Mutating a nanobody against an acyl carrier protein

The target was an acyl carrier protein from Streptomycetaceae: MTAVPSPALPDVAQTVTARWMAVLQQDEELEDYTFFELGGTSIAASQLILQLGRDFGQRIPLTALTNHPTLRQFRDHLVQIVTR

The starting nanobody, numbered sequentially rather than by an antibody scheme, was: EVQLVESGGGLVQAGDSLRLSCTASGRDLRHGNVAWFRQAPGKEREFVSVIRMRNGNIDYADSVRGRFSISADSAKNTVYLQMNSLKPEDTAVYYCAVSFSGRNLPLSAPENFFHWGQGTQVTVSS

Backbone model:
């Protein structure tokens, strides 16, 4: 067995950030703006939730976004529910 | 939420100049793309000018290039439109708009702006 580098912790926060920025077509992290202030639509919100559900292998409710609508809030929330 | 208030409109003669101001509250404009649009009666809203606040990149509609100049004062959270050599065809309600989306979306399209002021009237008589 070859020595593996220290395992990277699953980076839930990095994955959430990458999906968020891709769905909104952002080139800058604006962590304290809401998904909807950044031009997010209901379709984009559903797309984000479905993509993250696939990434993490579990259902993510839409209320995770609507109750935590900034990137900072949403990312922190998903870290908690995914790593539970 | 960001709110935008335009000011500086009025009635002027052809050849005159006006400066419009757009002042924002609720959000700092430094991360925004700030644009002026205008709408004459019975016409669709028309792109005038845009400034990308992060890097200072500016664009103009061909109909105003060379006559209008957009600028910003980040300390006052304000964007200006200097309008020189005004013509009767410049008569319109002028709207300020901001988008915080950062990708290369067409910033001449009003559907890419999510926050709008109420507008200020500019009337140019011959």
């Amino acid at each position: 067995m070859t020595a593996v580098p220290s395992p990277a912790l699953p980076d839930v926060a990095q994955t959430v950030t990458a999906r968020w920025m891709a769905v909104l077509q952002q080139d800058e992290e604006l962590e304290d703006y809401t998904f909807f202030e950044l031009g997010g639509t209901s379709i984009a919100a559903s797309q984000l939730i479905l993509q993250l559900g696939r990434d993490f292998g579990q259902r993510i409710p839409l209320t995770a976004l609507t109750n935590h609508p900034t990137l900072r809030q949403f990312r922190d929330h998903l870290v908690q529910i995914v790593t539970r | 939420e960001v709110q935008l208030v335009e000011s500086g409109g009025g009635l002027v003669q052809a050849g005159d100049s006006l400066r419009l101001s757009c002042t924002a509250s609720g959000r700092d404009l430094r991360h925004g793309n700030v644009a002026w649009f205008r709408q004459a009666p019975g016409k669709e809203r028309e792109f005038v000018s845009v400034i990308r606040m992060r890097n200072g990149n500016i664009d103009y509609a061909d109909s105003v290039r060379g006559r209008f100049s957009i600028s910003a004062d980040s300390a006052k959270n304000t964007v200006y439109l200097q309008m020189n050599s005004l013509k009767p065809e410049d008569t319109a309600v002028y709207y300020c708009a901001v988008s915080f989306s950062g990708r290369n979306l067409p910033l001449s399209a009003p559907e890419n702006f999510f926050h709008w002021g109420q507008g200020t009237q500019v009337t140019v008589s011959s």

All structures here were computed, not measured, so every effect on binding is a prediction.

The first variant, R103Q in CDR3, left predicted affinity about the same. The nanobody's Arg103 had packed against the target's Gln25 and Gln26 and hydrogen bonded to their backbone. Glutamine rested on target Asp27 instead, while neighboring Gly102 took over the backbone bond to Gln25, which may have compensated. The starting design remained the current lead.

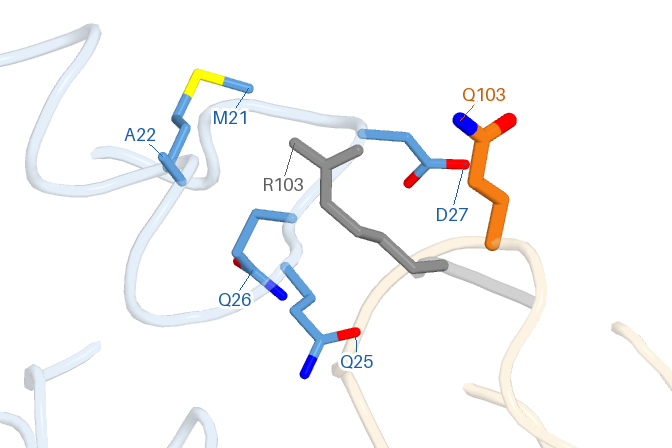
R103Q near target Gln25, Gln26 and Asp27, with the old side chain in gray, the new one in orange and target residues in blue. Each close-up shows one of several predicted models, with close polar atoms joined by dashes; only those that persist from model to model count as bonds in the text.

R27N and D28F, both in CDR1, decreased predicted affinity. The nanobody's Arg27 had formed a salt bridge with target Glu37, packed on Tyr33 and hydrogen bonded to the backbone of Asp32, whereas its Asp28 only grazed Tyr33. The variant had no reliable modeled pose, but a short, neutral asparagine could hardly replace arginine's reach and charge.

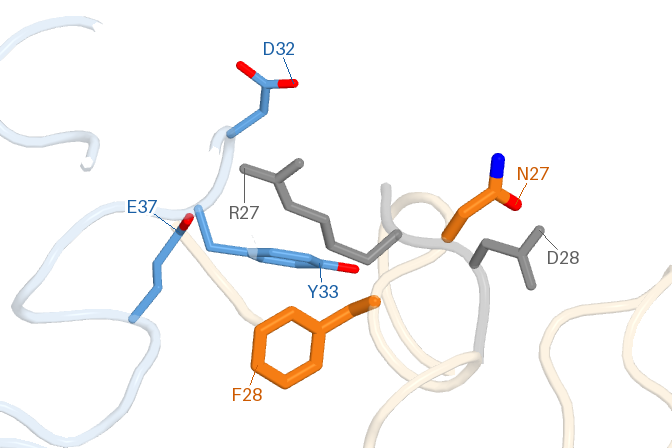
R27N and D28F with target Asp32, Tyr33 and Glu37.

Pairing D28P with R54I in CDR2 was predicted to be harmful, and the binding pose was uncertain. Isoleucine could not keep the salt bridge from the nanobody's Arg54 to target Glu28, and proline may have constrained CDR1. Either could have contributed.

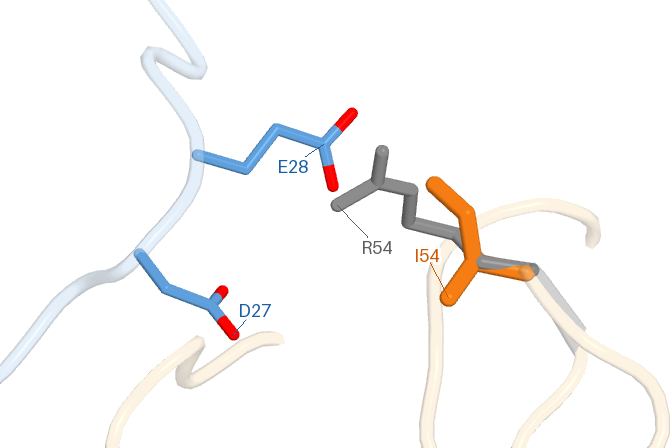
R54I near target Asp27 and Glu28, with the variant laid onto the earlier design's pose.

Predicted affinity fell with F100E and G102S in CDR3. The nanobody's Phe100 had packed on target Tyr33, while Gly102 lay lightly against Gln25 through Asp27. No dependable pose emerged, though trading an aromatic ring for a negative charge plausibly suited this acidic surface poorly.

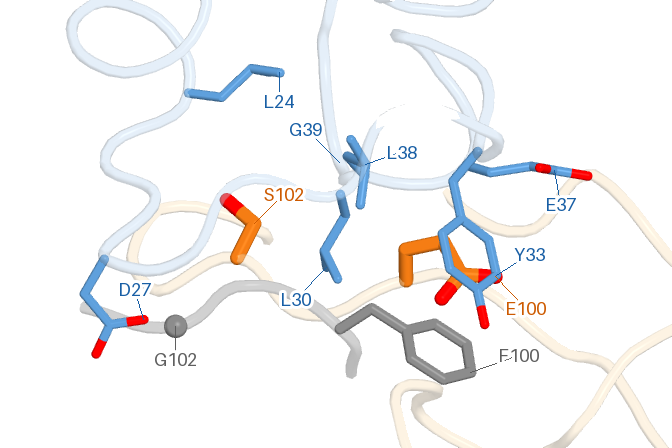
F100E and G102S with target residues including Asp27, Tyr33 and Glu37.

F100Y with L105N, also in CDR3, was predicted to be harmless. Tyrosine preserved the packing on target Tyr33, and its backbone hydrogen bonded to Gln26. Asn105 lost the leucine's faint contact with target Gln25. With no net gain, neither mutation was kept.

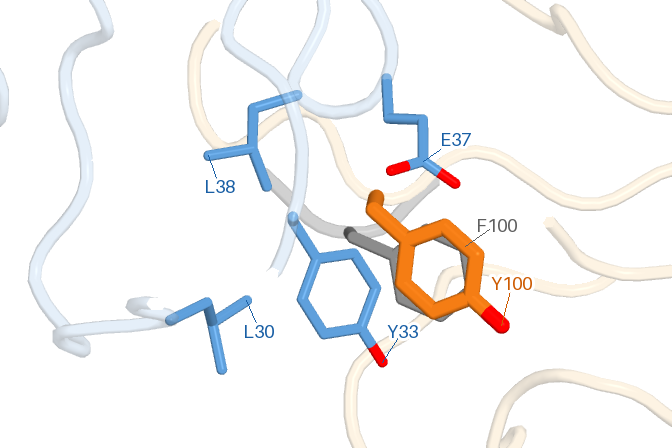
F100Y among target Leu30, Tyr33, Glu37 and Leu38.

The CDR3 mutations S101L and F114N lowered predicted affinity. In the current lead, Ser101 hydrogen bonded to the backbone of target Leu38, and Phe114 packed on Gly39. The variant could not be placed with confidence; leucine had no hydroxyl for that bond and may have been too large.

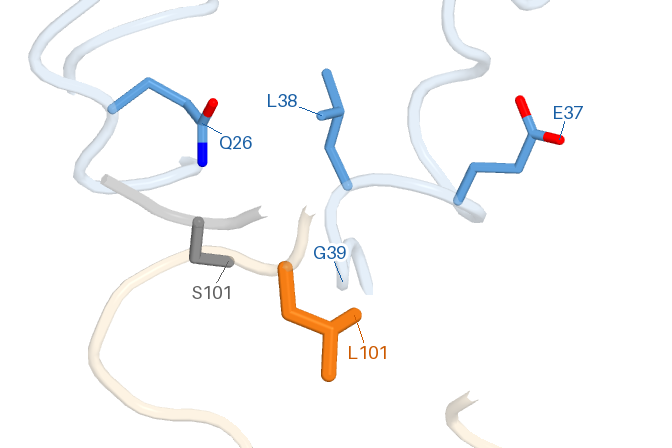
S101L beside target Gln26, Glu37, Leu38 and Gly39.

Combining S101I with L105Y was predicted to be harmful and gave no trustworthy pose. The nanobody's Leu105 had only skimmed target Gln25, so suspicion fell on another bulky residue at 101, although the tyrosine could not be excluded.

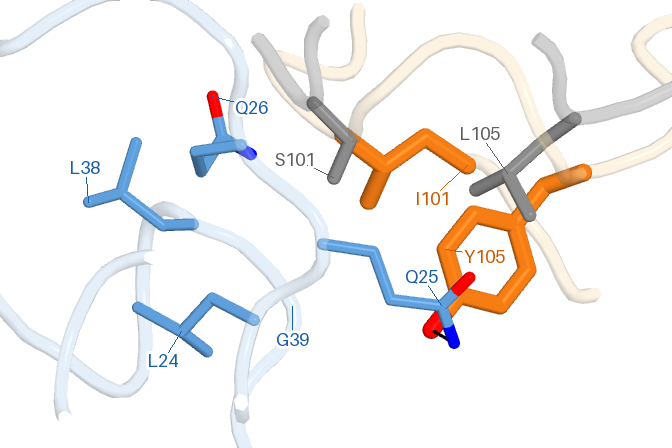
S101I and L105Y with target Leu24, Gln25, Gln26, Leu38 and Gly39.

With R54N and F100Y, predicted affinity held steady. Asn54 gave up the salt bridge and scarcely reached target Glu28, while Tyr100 again contacted Tyr33 and Gln26. Either the bridge was dispensable or tyrosine offset its loss. The starting design stayed in front.

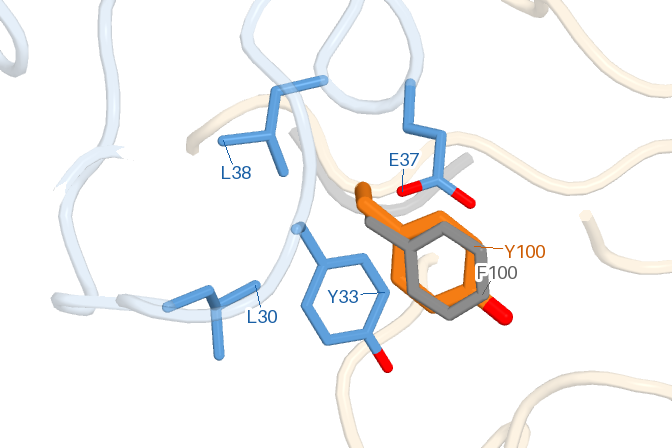
F100Y near target Leu30, Tyr33, Glu37 and Leu38.

G102H and F114V increased predicted affinity. Where glycine had made only glancing contact, histidine packed along target Gln26, Asp27 and Glu28. It hydrogen bonded to Asp27's side chain and backbone, and through its own backbone to Gln26. A compact polar ring seemed well matched to this loop.

Val114 lost the packing on target Gly39 and just brushed Phe36. Elsewhere on the nanobody, Arg103 gained contact with target Leu24, and His115 lost its bond to the Glu37 backbone. The contacts pointed to histidine, but the mutations were not separated. Both entered the current lead.

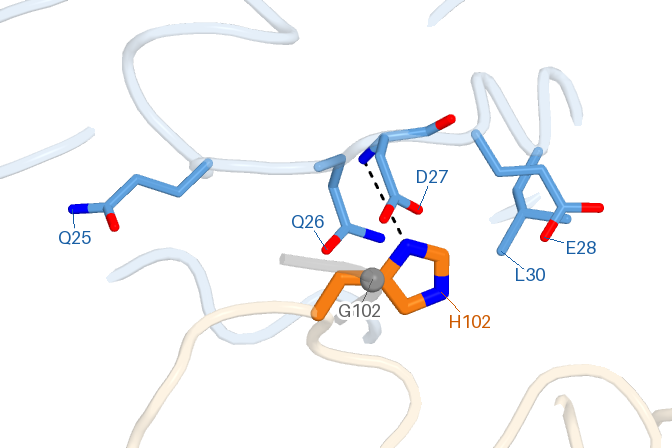
G102H against target Gln25, Gln26, Asp27, Glu28 and Leu30.

Adding R27W and F100Y sharply decreased predicted affinity, leaving no credible pose. Tyrosine at 100 had been tolerated before, making tryptophan the likelier cause. It could not reproduce the salt bridge from the nanobody's Arg27 to target Glu37.

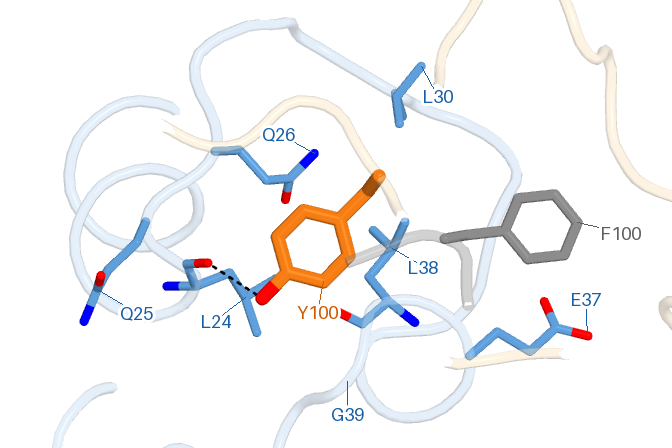
F100Y with target residues including Gln26, Leu30, Glu37 and Leu38.

R27S together with S101Y was predicted to be very harmful. The pose was unresolved, but serine removed the nanobody's long, charged link to target Asp32, Tyr33 and Glu37. Tyrosine also put a large ring where Ser101 now only brushed target Gln26, Leu38 and Gly39.

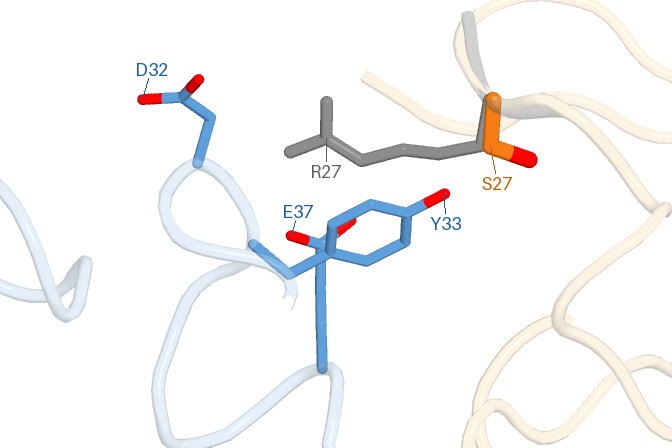
R27S near target Asp32, Tyr33 and Glu37, with the variant superimposed on the earlier design's pose.

A large drop in predicted affinity followed H31V in CDR1 and R103P. The nanobody's His31 had hydrogen bonded to target Glu28 and packed on Leu30, while Arg103 lay against Leu24 and Gln25. Valine's side chain cannot hydrogen bond, and proline may have distorted CDR3, though no firm pose was available to confirm either explanation.

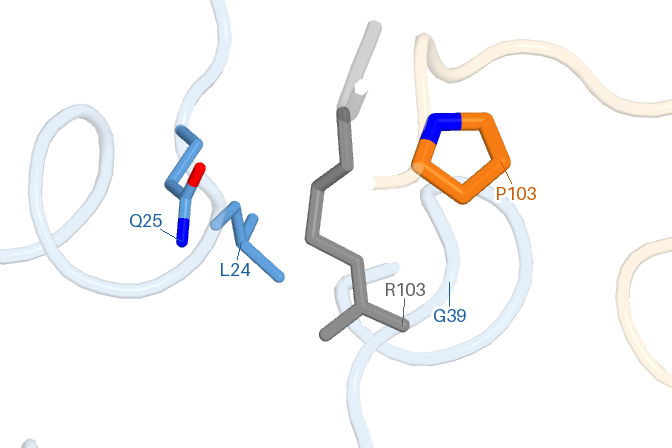
R103P near target Leu24, Gln25 and Gly39, with the variant overlaid on the earlier design's pose.

R52N in CDR2, combined with F100Y, was predicted to be helpful. Neither arginine nor asparagine at 52 made steady contact with the target, and Tyr100 kept the Tyr33 packing and backbone bond to Gln26 that Phe100 by then had. The gains appeared elsewhere, as the nanobody's Val114 packed on target Glu37 and His115 hydrogen bonded to it. The mutated residues' own contacts did not explain the improvement. This variant became the current lead.

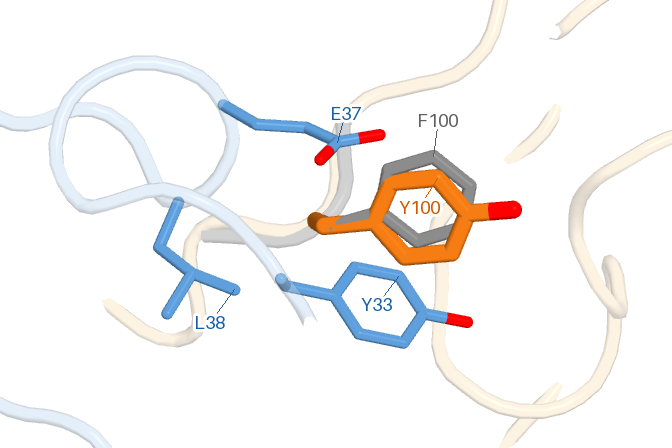
F100Y beside target Tyr33, Glu37 and Leu38.

Predicted affinity decreased steeply with Y100F and H102R. Phe100 still packed on target Tyr33 but lost the backbone bond to Gln26. Arg102 formed salt bridges with target Asp27 and Glu28, yet gave up histidine's hydrogen bonds and its packing on those acids. The newly gained contacts with target Glu37 also disappeared. Complementary charge was apparently not enough to make up for the poorer fit.

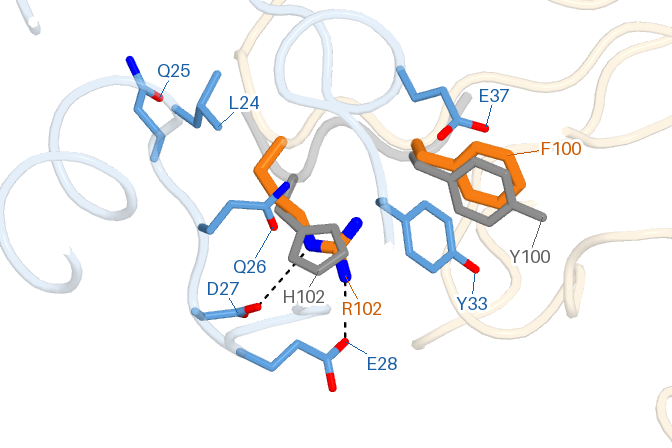
H102R and Y100F with target residues including Gln26, Asp27, Glu28 and Tyr33.

H102R with V114F was predicted to be strongly harmful and yielded no convincing pose. Tyr100 was retained this time, which strengthened the suspicion that arginine could not stand in for histidine along target Gln26 to Glu28. Phenylalanine may also have disturbed the packing of position 114 on target Glu37.

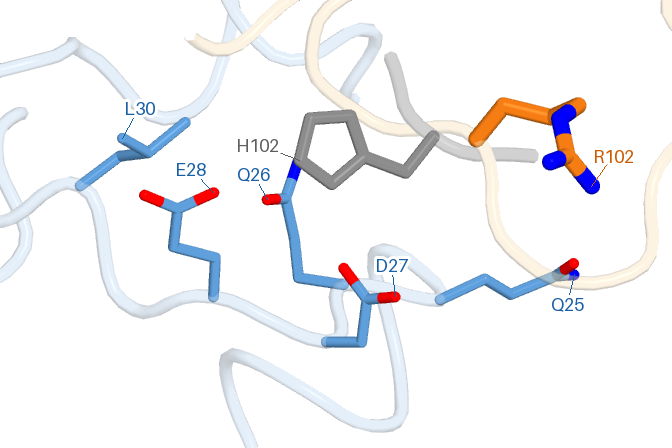
H102R near target Gln25, Gln26, Asp27, Glu28 and Leu30.

S101N and V114S greatly reduced predicted affinity. Asn101 packed on target Gly39, and His102 gained a hydrogen bond to Gln26. However, Ser114 made no lasting contact, and neighboring His115 lost both its bond and its packing with target Glu37. Valine may have helped hold this end of CDR3 against the target.

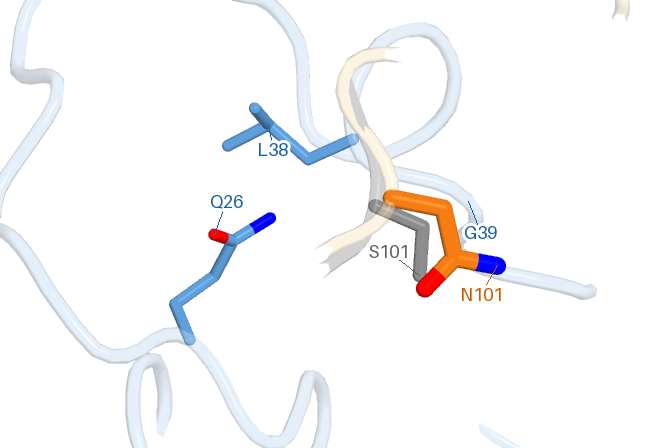
S101N beside target Gln26, Leu38 and Gly39.

On its own, S101A increased predicted affinity. Like serine, alanine only lightly touched target Gln26, Leu38 and Gly39, adding a faint contact with Glu37. That small change hardly explained the gain. Serine had already lost its bond to the Leu38 backbone, so removing a hydroxyl with no target partner may have helped. Ala101 joined the current lead.

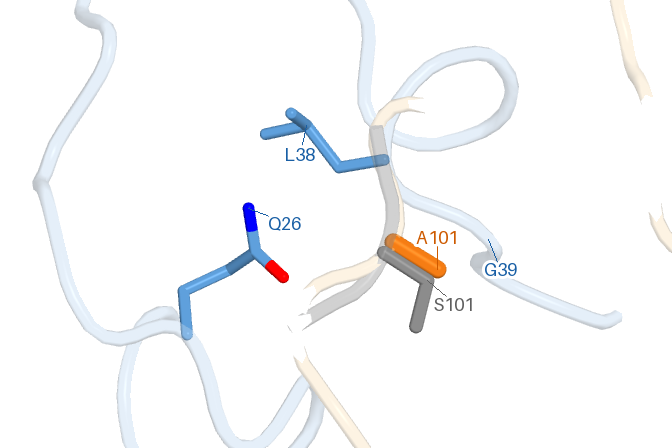
S101A beside target Gln26, Leu38 and Gly39.

The combination of A101S and R103L was predicted to be highly harmful. It undid the helpful alanine, and although Leu103 still packed on target Gln25, it lost the hydrogen bond that Arg103 now made to the Gly39 backbone. The nanobody's His102 also traded packing on target Asp27 for a hydrogen bond. Both mutations may have contributed.

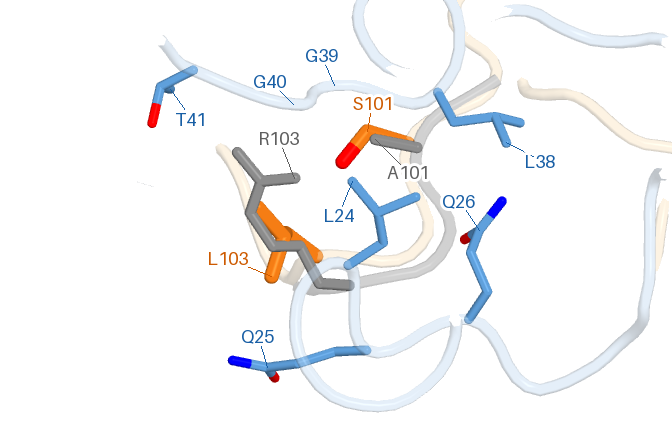
R103L and A101S with target residues including Gln25, Gln26, Leu38 and Gly39.

D28E and Y100H decreased predicted affinity substantially, and the pose could not be established. The nanobody's Asp28 had been marginal to the interface, whereas Tyr100 packed on both target Tyr33 and Leu38. A smaller, more polar histidine probably covered that patch less well, though the glutamate's effect was not isolated.

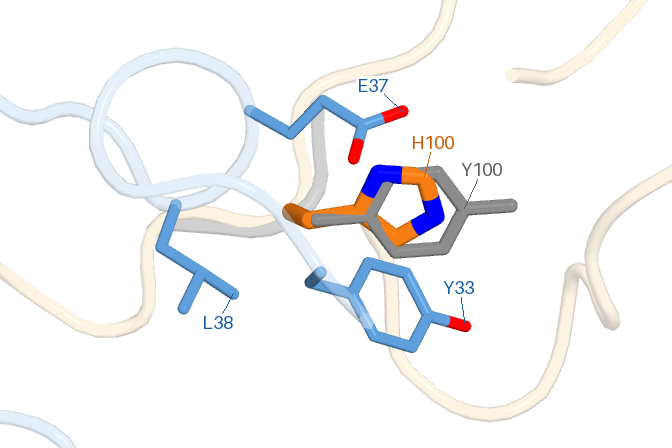
Y100H near target Tyr33, Glu37 and Leu38.

The best design carried R52N, F100Y, S101A, G102H and F114V. Its predicted affinity was far higher than the starting nanobody's, with moderate confidence in the modeled interface.

Its sequence was: EVQLVESGGGLVQAGDSLRLSCTASGRDLRHGNVAWFRQAPGKEREFVSVINMRNGNIDYADSVRGRFSISADSAKNTVYLQMNSLKPEDTAVYYCAVSYAHRNLPLSAPENFVHWGQGTQVTVSS

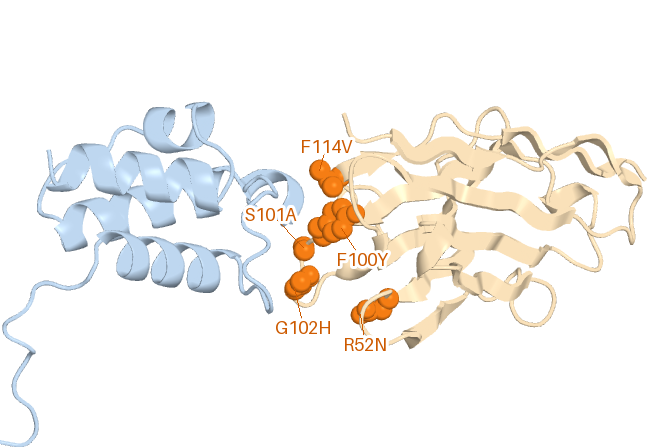
The final complex, with the target in pale blue, the nanobody in pale orange and side chains that differ from the start as orange spheres.

Overall, the predictions favored a nanobody whose CDR3 fitted closely along the target's acidic surface. That meant histidine at 102 against target Gln26 to Glu28, tyrosine at 100 on Tyr33 and Leu38, and a small alanine between them. Valine at 114 and histidine at 115 met target Glu37, while arginine at 103 spanned Gln25 and Gly39, though glutamine had been tolerated there in the starting design.

Outside CDR3, they favored keeping Arg27 for target Asp32, Tyr33 and Glu37, and His31 for Glu28 and Leu30. The nanobody's Arg54, finally paired with target Asp27, looked more replaceable, and Asn52 had no steady target contact. The predictions argued against losing Arg27, bulk at 101, glutamate or histidine at 100, arginine at 102, proline or leucine at 103 and small polar residues at 114. Those warnings all came from paired mutations, so each remains an inference.